# Replacements in a nanobody against a STAS domain-containing protein

The target is a STAS domain-containing protein from Thalassolituus.

Target sequence, possibly a single domain of the protein: MATTTSIECGERLSIDTVEKLYAAMERALLEGSDVELRAADIQYCDTAGLQLVLSLRQTLATTDNDIHWHDANDVLLSTAKHLGLVAALNLSSVQ

Starting nanobody, numbered sequentially along the chain rather than by an antibody scheme: QVQLQESGGGLVQPGGSLRLSCTASESIDSLNVVGWYRQISGKERELVARIFIPLDLPDYSDSVKGRFTITRDNTKNTVYLQMNSLKRGDTAVYYCNAKATVRGTLEDIWGQGTQVTVSS

A model of the two together, with the target as the first chain:
Amino acid sequence: MATTTSIECGERLSIDTVEKLYAAMERALLEGSDVELRAADIQYCDTAGLQLVLSLRQTLATTDNDIHWHDANDVLLSTAKHLGLVAALNLSSVQ
Amino acid sequence: QVQLQESGGGLVQPGGSLRLSCTASESIDSLNVVGWYRQISGKERELVARIFIPLDLPDYSDSVKGRFTITRDNTKNTVYLQMNSLKRGDTAVYYCNAKATVRGTLEDIWGQGTQVTVSS
């Protein structure tokens, strides 16, 4: 496992988050690092936000790297469950 | 299944330029990464340049930075590699490569290759 790039998701995980996610993902892809997503403060999460993260996870896989969640909360987990994305987003083992 | 067709290889003198083309049978936007690898005779295939499609982010090997430029044209489903200031050490078979997630599995797709020869 290479180095890890950390991203603070903030209060919203949605299309509004795209600039922050892209900036961190750009660094991770060019450096060959995994990405840690800090999720403790999420108050709003929607389909567009989760599909953006999925697209980034799939792209990160092309460099043999992955995403990992830190402090995933009920807002994130509930939304992922409703959309059937828990496994796809690497959320299956999160407390 | 996506197919890739390369063209544009050939013989060029040191210091010259070539442009390689890689045309995909499906939209470039359906792919996670598209790029070019090369195989120098007697060596393993190595990355030359790639674009991470969702981010429109180019990535270059150190050996080609500043000399090669990768671009795409979605209207033609084509990725280009502009190769300037060519050196004898750039002589290789150049392969187009794409990676895409299909039914949850990351798949590697390769073209058949095009020869680039840099010689005086």

All structures and effects on binding here are computed rather than measured, and they may be mistaken.

## CDR2 and neighboring CDR1

What does F52R do, at a binder position where phenylalanine rests against the target's L29, T59 and T63?

It is predicted to destabilize the complex greatly, so the starting design remains the running best. The mutant cannot be placed reliably on the target. A flexible, charged side chain is probably a poor substitute for a flat ring among leucine and threonine methyl groups.

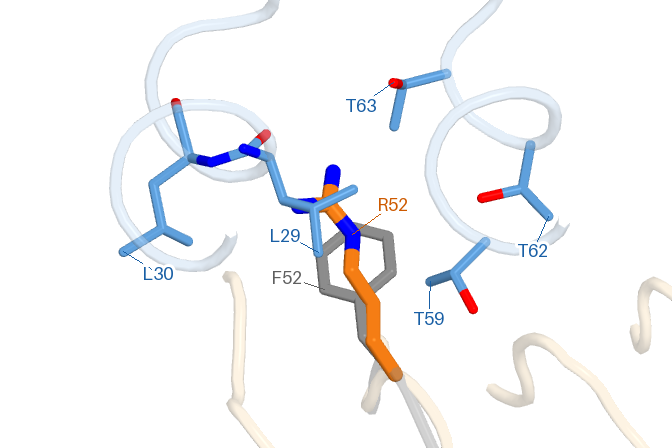
F52R laid onto the earlier pose, with the old side chain in gray, the new one in orange, and target residues L29, L30, T59, T62 and T63 in blue. Dashes in these pictures mark polar contacts in a single prediction; only those that persist from model to model count as bonds in the text.

How does L57F fare, given that the binder's L57 lies against target E26, L29 and L30?

This replacement is predicted to destabilize the complex and is dropped. Phenylalanine still meets the target's E26 and L30 but loses L29. Both side chains are hydrophobic, which suggests that the branched shape of leucine matters too.

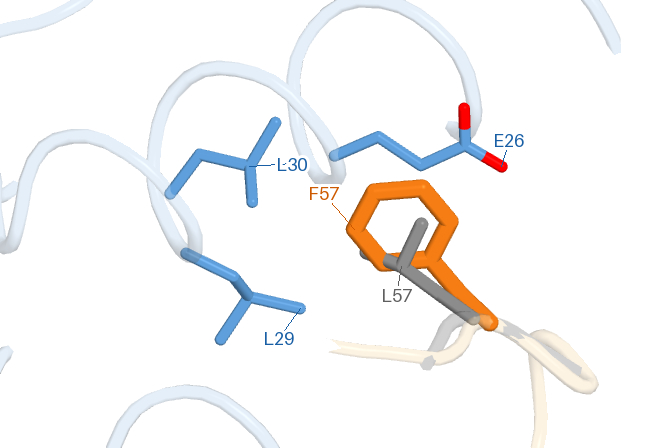
L57F with target residues E26, L29 and L30.

What happens when F52Y adds a hydroxyl to the ring that touches target L29, T59 and T63?

The computed complex is destabilized, and phenylalanine stays. Tyrosine touches the same target residues, so the contacts alone do not explain the loss. Its hydroxyl may give up water without finding a hydrogen-bond partner in return.

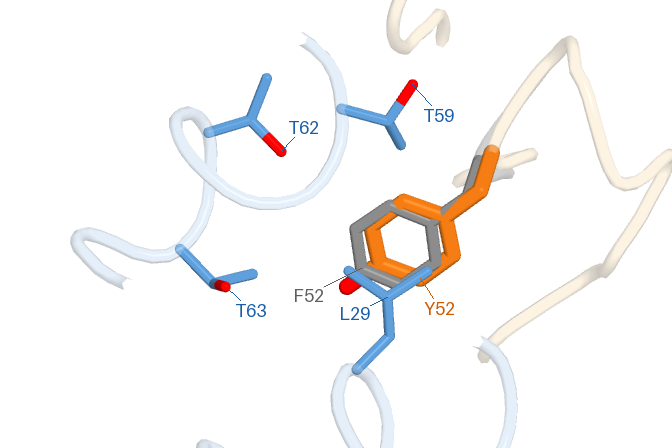
F52Y with target residues L29, T59, T62 and T63.

In CDR1, the binder's N32 sits against target Q58. What follows from N32K?

Lysine is predicted to destabilize the complex and is not kept. It stays against the target's Q58 and forms a hydrogen bond to it, but the binder's T101 loses its own contact with Q58. The longer side chain may disturb a shared partner, at a cost the new bond does not repay.

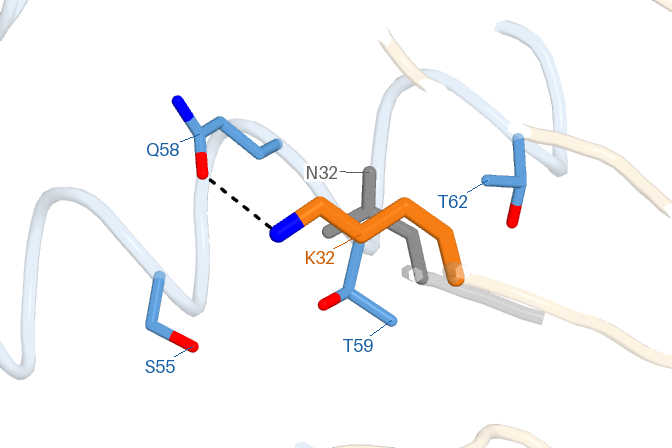
N32K with target residues S55, Q58, T59 and T62.

What about F52L, which puts an aliphatic side chain where the ring meets target L29, T59 and T63?

A large destabilization is predicted, and the running best is unchanged. No dependable binding arrangement emerges for this mutant. Taken with arginine and tyrosine, the result suggests that the site prefers a broad, nonpolar ring, and that hydrophobicity alone is insufficient.

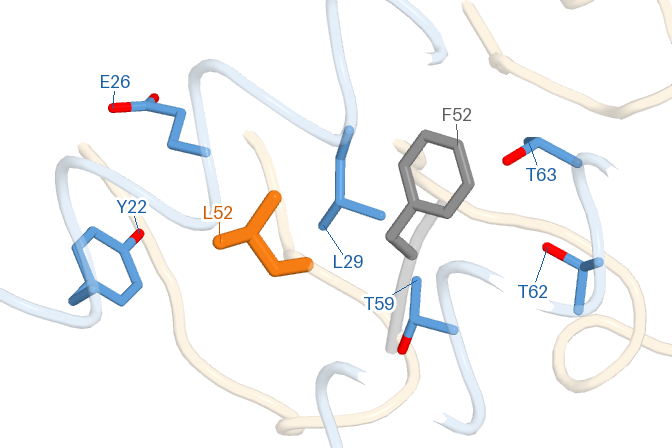
F52L with target residues including L29, T59, T62 and T63.

How does the complex respond to L57N, an amide in place of the leucine beside target E26, L29 and L30?

It is predicted to be strongly destabilized, so leucine is retained. The nanobody's position on the target becomes uncertain. Asparagine is branched like leucine but polar, and it probably cannot cover the target's leucines as favorably.

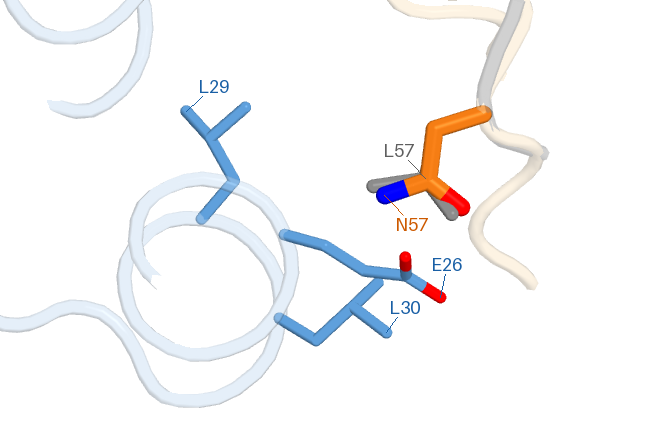
L57N laid onto the earlier pose, with target residues E26, L29 and L30.

The binder's P54 touches target T59 and makes a backbone hydrogen bond to target Y22. What does P54L change?

Predicted stability is about the same, and the running best keeps proline. Leucine lies against the target's Y22, S55 and L56, but the hydrogen bond and the T59 contact disappear, and the binder's N32 parts from target Q58. The gains and losses may roughly cancel.

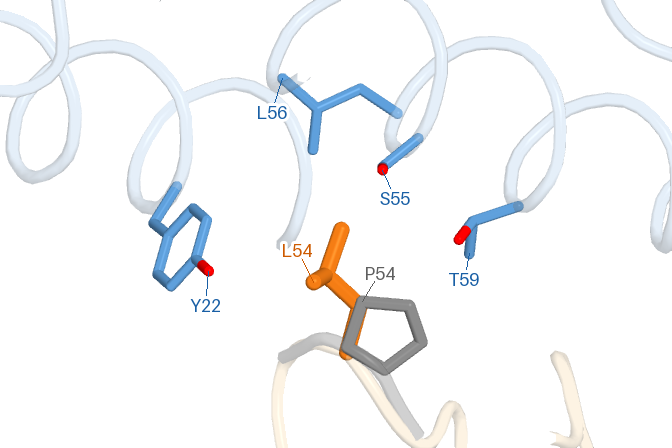
P54L with target residues Y22, S55, L56 and T59.

## CDR3 and the edges of the interface

What comes of A100R, at a CDR3 position where alanine has no consistent contact with the target?

It is predicted to stabilize the complex, and this mutant becomes the running best. Arginine has no consistent target contact either, but other binder residues shift. N32 now touches and hydrogen-bonds to target T59, and T101 gains a hydrogen bond to the backbone of target Q58. Meanwhile P54 loses its bond to target Y22, and L106 leaves target A61. The benefit is probably indirect, perhaps through the way CDR3 is held.

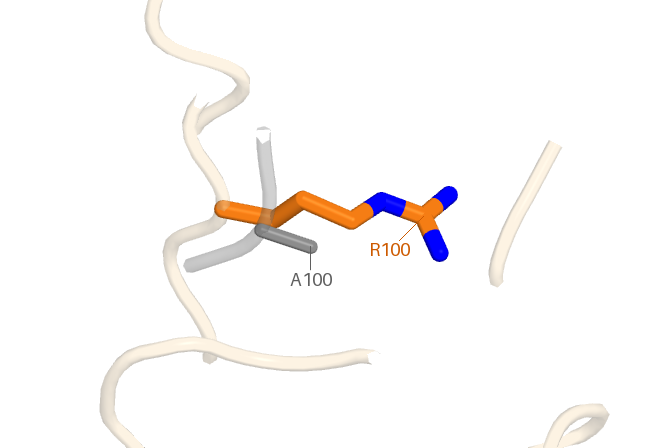
A100R, with no target residue near enough to be drawn.

With A100R carried forward, what does D59W do where the binder's aspartate, in CDR2, touches target L30?

It is predicted to destabilize the complex severely and is discarded. Tryptophan touches the same target L30 and reaches nothing new, so the contacts leave the size of the effect unexplained. Its bulk may be hard to accommodate, or the aspartate may help organize the binder's own surface.

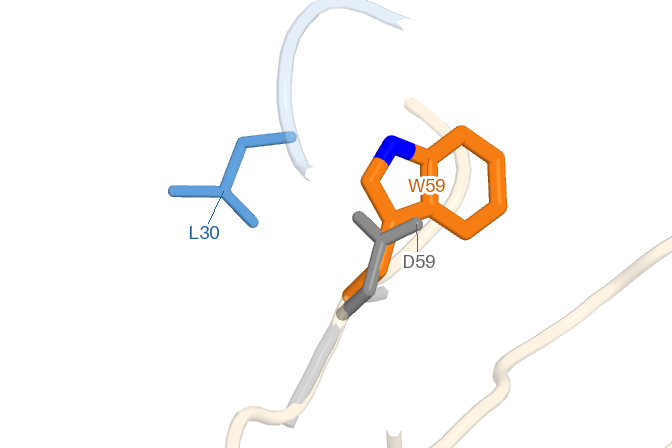
D59W with target residue L30.

Does D29L matter, at a CDR1 position with no lasting target contact?

The modelled complex is about as stable as before, and the replacement is not adopted. Leucine does not engage the target either, and presumably has no surface to bury against.

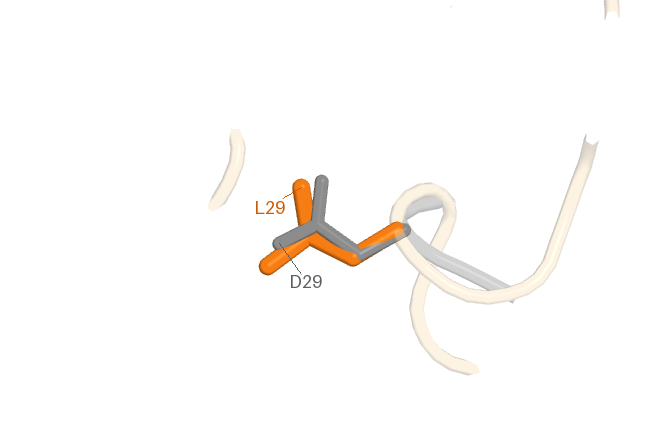
D29L, with no target residue close enough to appear.

The binder's T101 now lies against target Q58 and hydrogen-bonds to its backbone. How does T101Q compare?

It is predicted to leave stability essentially unchanged, so threonine stays. Glutamine touches the target's Q58 and A61 but lacks the backbone hydrogen bond. Its longer reach may make up for the lost bond.

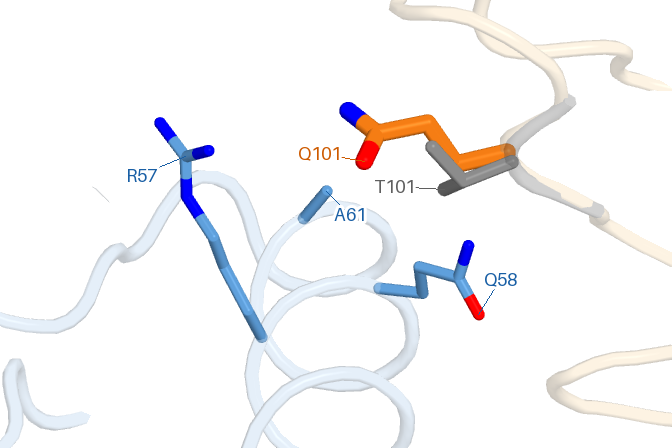
T101Q with target residues R57, Q58 and A61.

And R103L, which removes a CDR3 charge that has no persistent contact with the target?

Little change in stability is predicted, and the running best stands. Leucine also makes no lasting contact. Elsewhere, the binder's P54 regains its backbone hydrogen bond to target Y22, and its L55 meets target L56. Added contacts evidently need not bring a predicted gain.

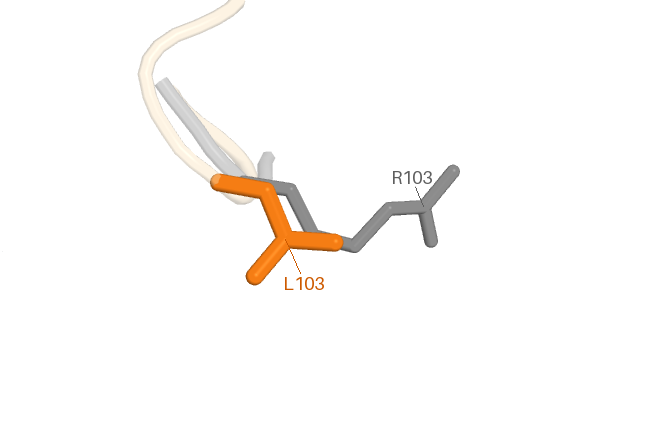
R103L, with no target residue within drawing range.

## Around the target's Q58, T59 and T62

What is the effect of N32A, when the binder's N32 touches target Q58 and T59 and hydrogen-bonds to T59?

The complex is predicted to be greatly destabilized, and asparagine is kept. Alanine only grazes the target's T62, and the binder's L57 loses target L29. Since lysine also fared worse, in the starting design, this position seems to suit a compact polar side chain with enough length to reach the helix.

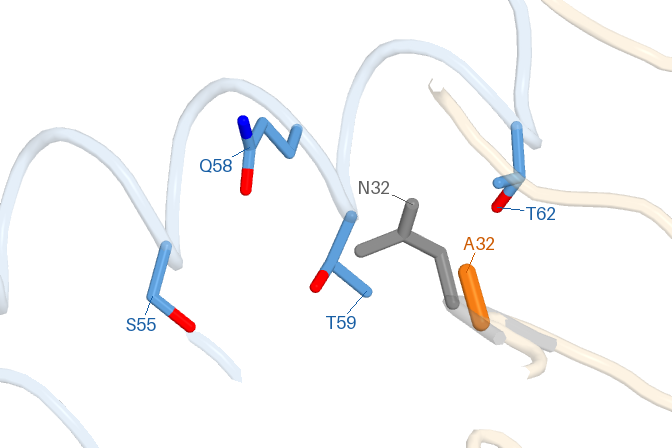
N32A with target residues S55, Q58, T59 and T62.

What happens with L106Y, at the CDR3 leucine that leans on target T62?

This mutant is predicted to destabilize the complex sharply and is set aside. Tyrosine keeps no regular contact with the target. The binder's T101 also loses its hydrogen bond to the backbone of target Q58, and its L57 loses target L29. The larger, stiffer side chain may alter how the whole nanobody sits.

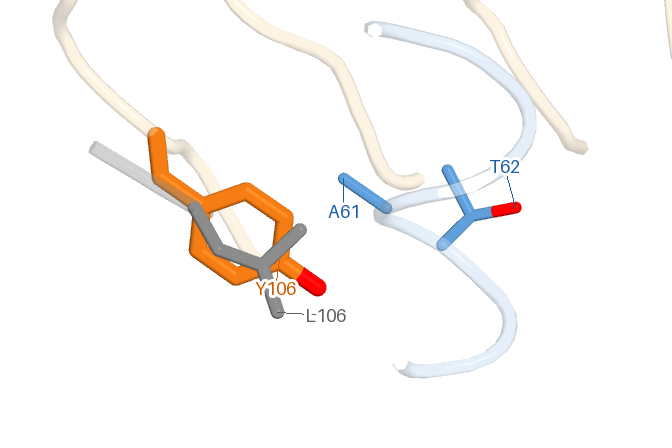
L106Y with target residues A61 and T62.

## CDR2 and the helices it faces

How does F52W fare, enlarging the ring that lies on target L29, T59 and T63?

It is predicted to destabilize the complex by a wide margin, so phenylalanine remains. Tryptophan keeps the target's L29 and T59 and hydrogen-bonds to T62, but it loses T63, and the binder's L57 is separated from target L29. With arginine, tyrosine and leucine also disfavored, the site appears closely matched to the size and nonpolar face of phenylalanine.

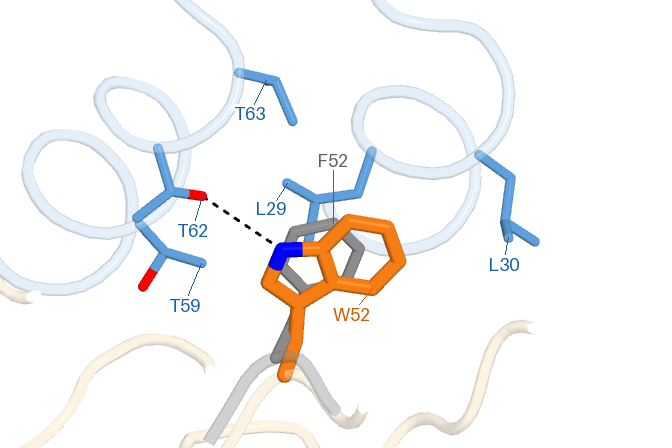
F52W with target residues L29, L30, T59, T62 and T63.

What does P54L do in the presence of A100R, where the binder's proline only brushes target S55 and T59?

Here it is predicted to stabilize the complex, making A100R+P54L the running best. Leucine settles against the target's M25, S55 and L56, although the binder's N32 gives up its contact and hydrogen bond with target T59.

The same replacement was neutral in the starting design, so its value depends on A100R. A plausible reading is that proline, having already lost its hydrogen bond to target Y22, now costs less to remove, while leucine reaches the nonpolar side chains of target M25 and L56.

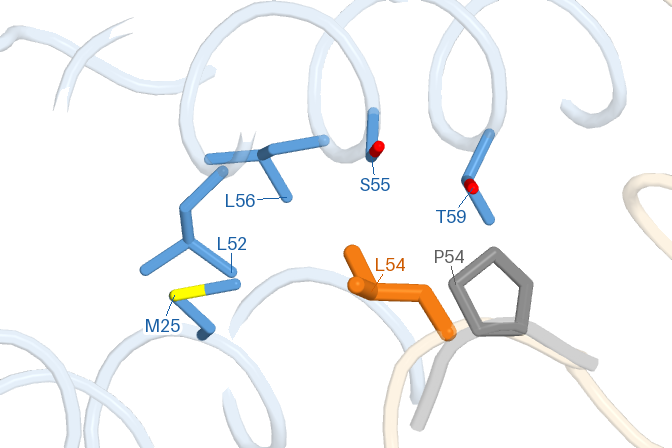
P54L with target residues M25, L52, S55, L56 and T59.

What follows from R50I, given that the binder's R50 makes only glancing contact with target T63?

Strong destabilization is predicted, and arginine stays. The mutant has no trustworthy placement on the target. So slight a contact does not account for the loss. Arginine may instead support the shape of CDR2 or balance nearby charges.

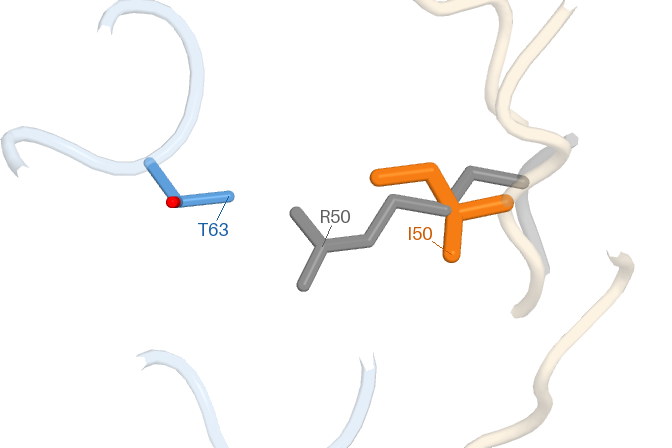
R50I laid onto the earlier pose, with target residue T63.

What about P58W, at a binder proline that just skims target L30?

It is predicted to destabilize the complex heavily and is not carried forward. Despite its size, tryptophan also only skims the target's L30, and the binder's L54 loses target M25. Proline restricts the backbone, and here it may hold CDR2 in a shape that presents the neighboring leucines to the target.

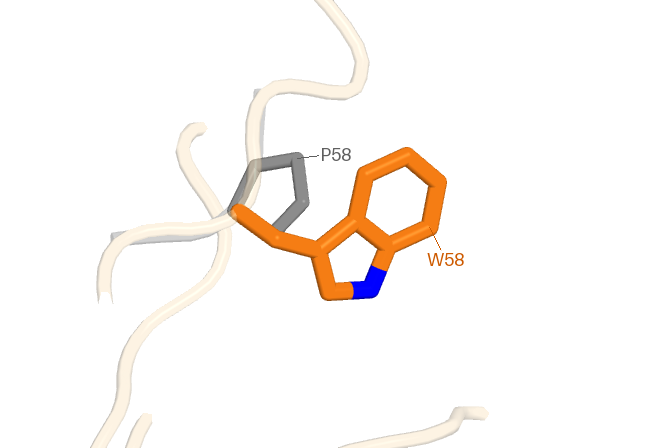
P58W, with no target residue near enough to be shown.

## The interface as a whole

Which design is best overall?

It is A100R+P54L, which is predicted to stabilize the complex greatly relative to the starting design and has a confidently modelled interface.

Its sequence is: QVQLQESGGGLVQPGGSLRLSCTASESIDSLNVVGWYRQISGKERELVARIFILLDLPDYSDSVKGRFTITRDNTKNTVYLQMNSLKRGDTAVYYCNAKRTVRGTLEDIWGQGTQVTVSS

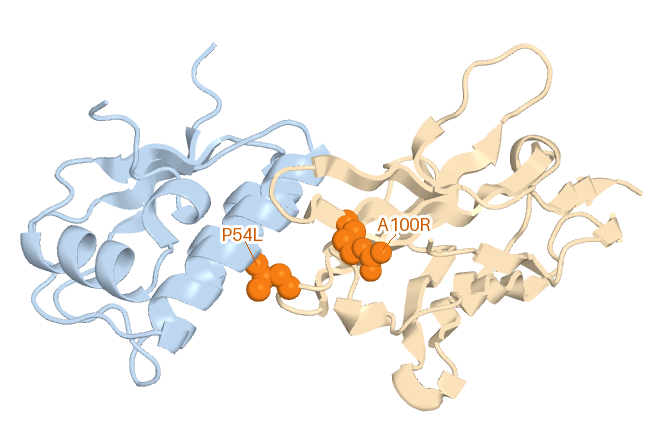
The whole final complex, with the target in pale blue, the binder in pale orange, and the side chains from A100R+P54L as orange spheres.

What does this target want from a binder?

The predictions favor a closely fitted hydrophobic CDR2 against the target's helices. The binder's F52 covers target L29, T59 and T63, and its L57 covers target E26, L29 and L30. Phenylalanine and leucine, respectively, are preferred to every alternative tried there. Leucine at binder position 54 reaches target M25, S55 and L56, and is favored once arginine occupies binder position 100. The binder's L55, which was never varied, extends this patch to target Y22, M25 and E26.

Along the target's Q58 to T62 stretch, the predictions favor side chains of modest size: asparagine at binder position 32, leucine at 106, and either threonine or glutamine at 101. The binder's V33 and K99 also touch target T62, though their preferences are untested.

The predictions argue against bulkier aromatic residues at binder positions 52, 57, 58, 59 and 106, and against added polarity at 52 or 57. They also favor keeping the binder's R50 and P58, lightly as these touch the target, and show no clear gain from leucine at binder positions 29 or 103, away from the contact surface.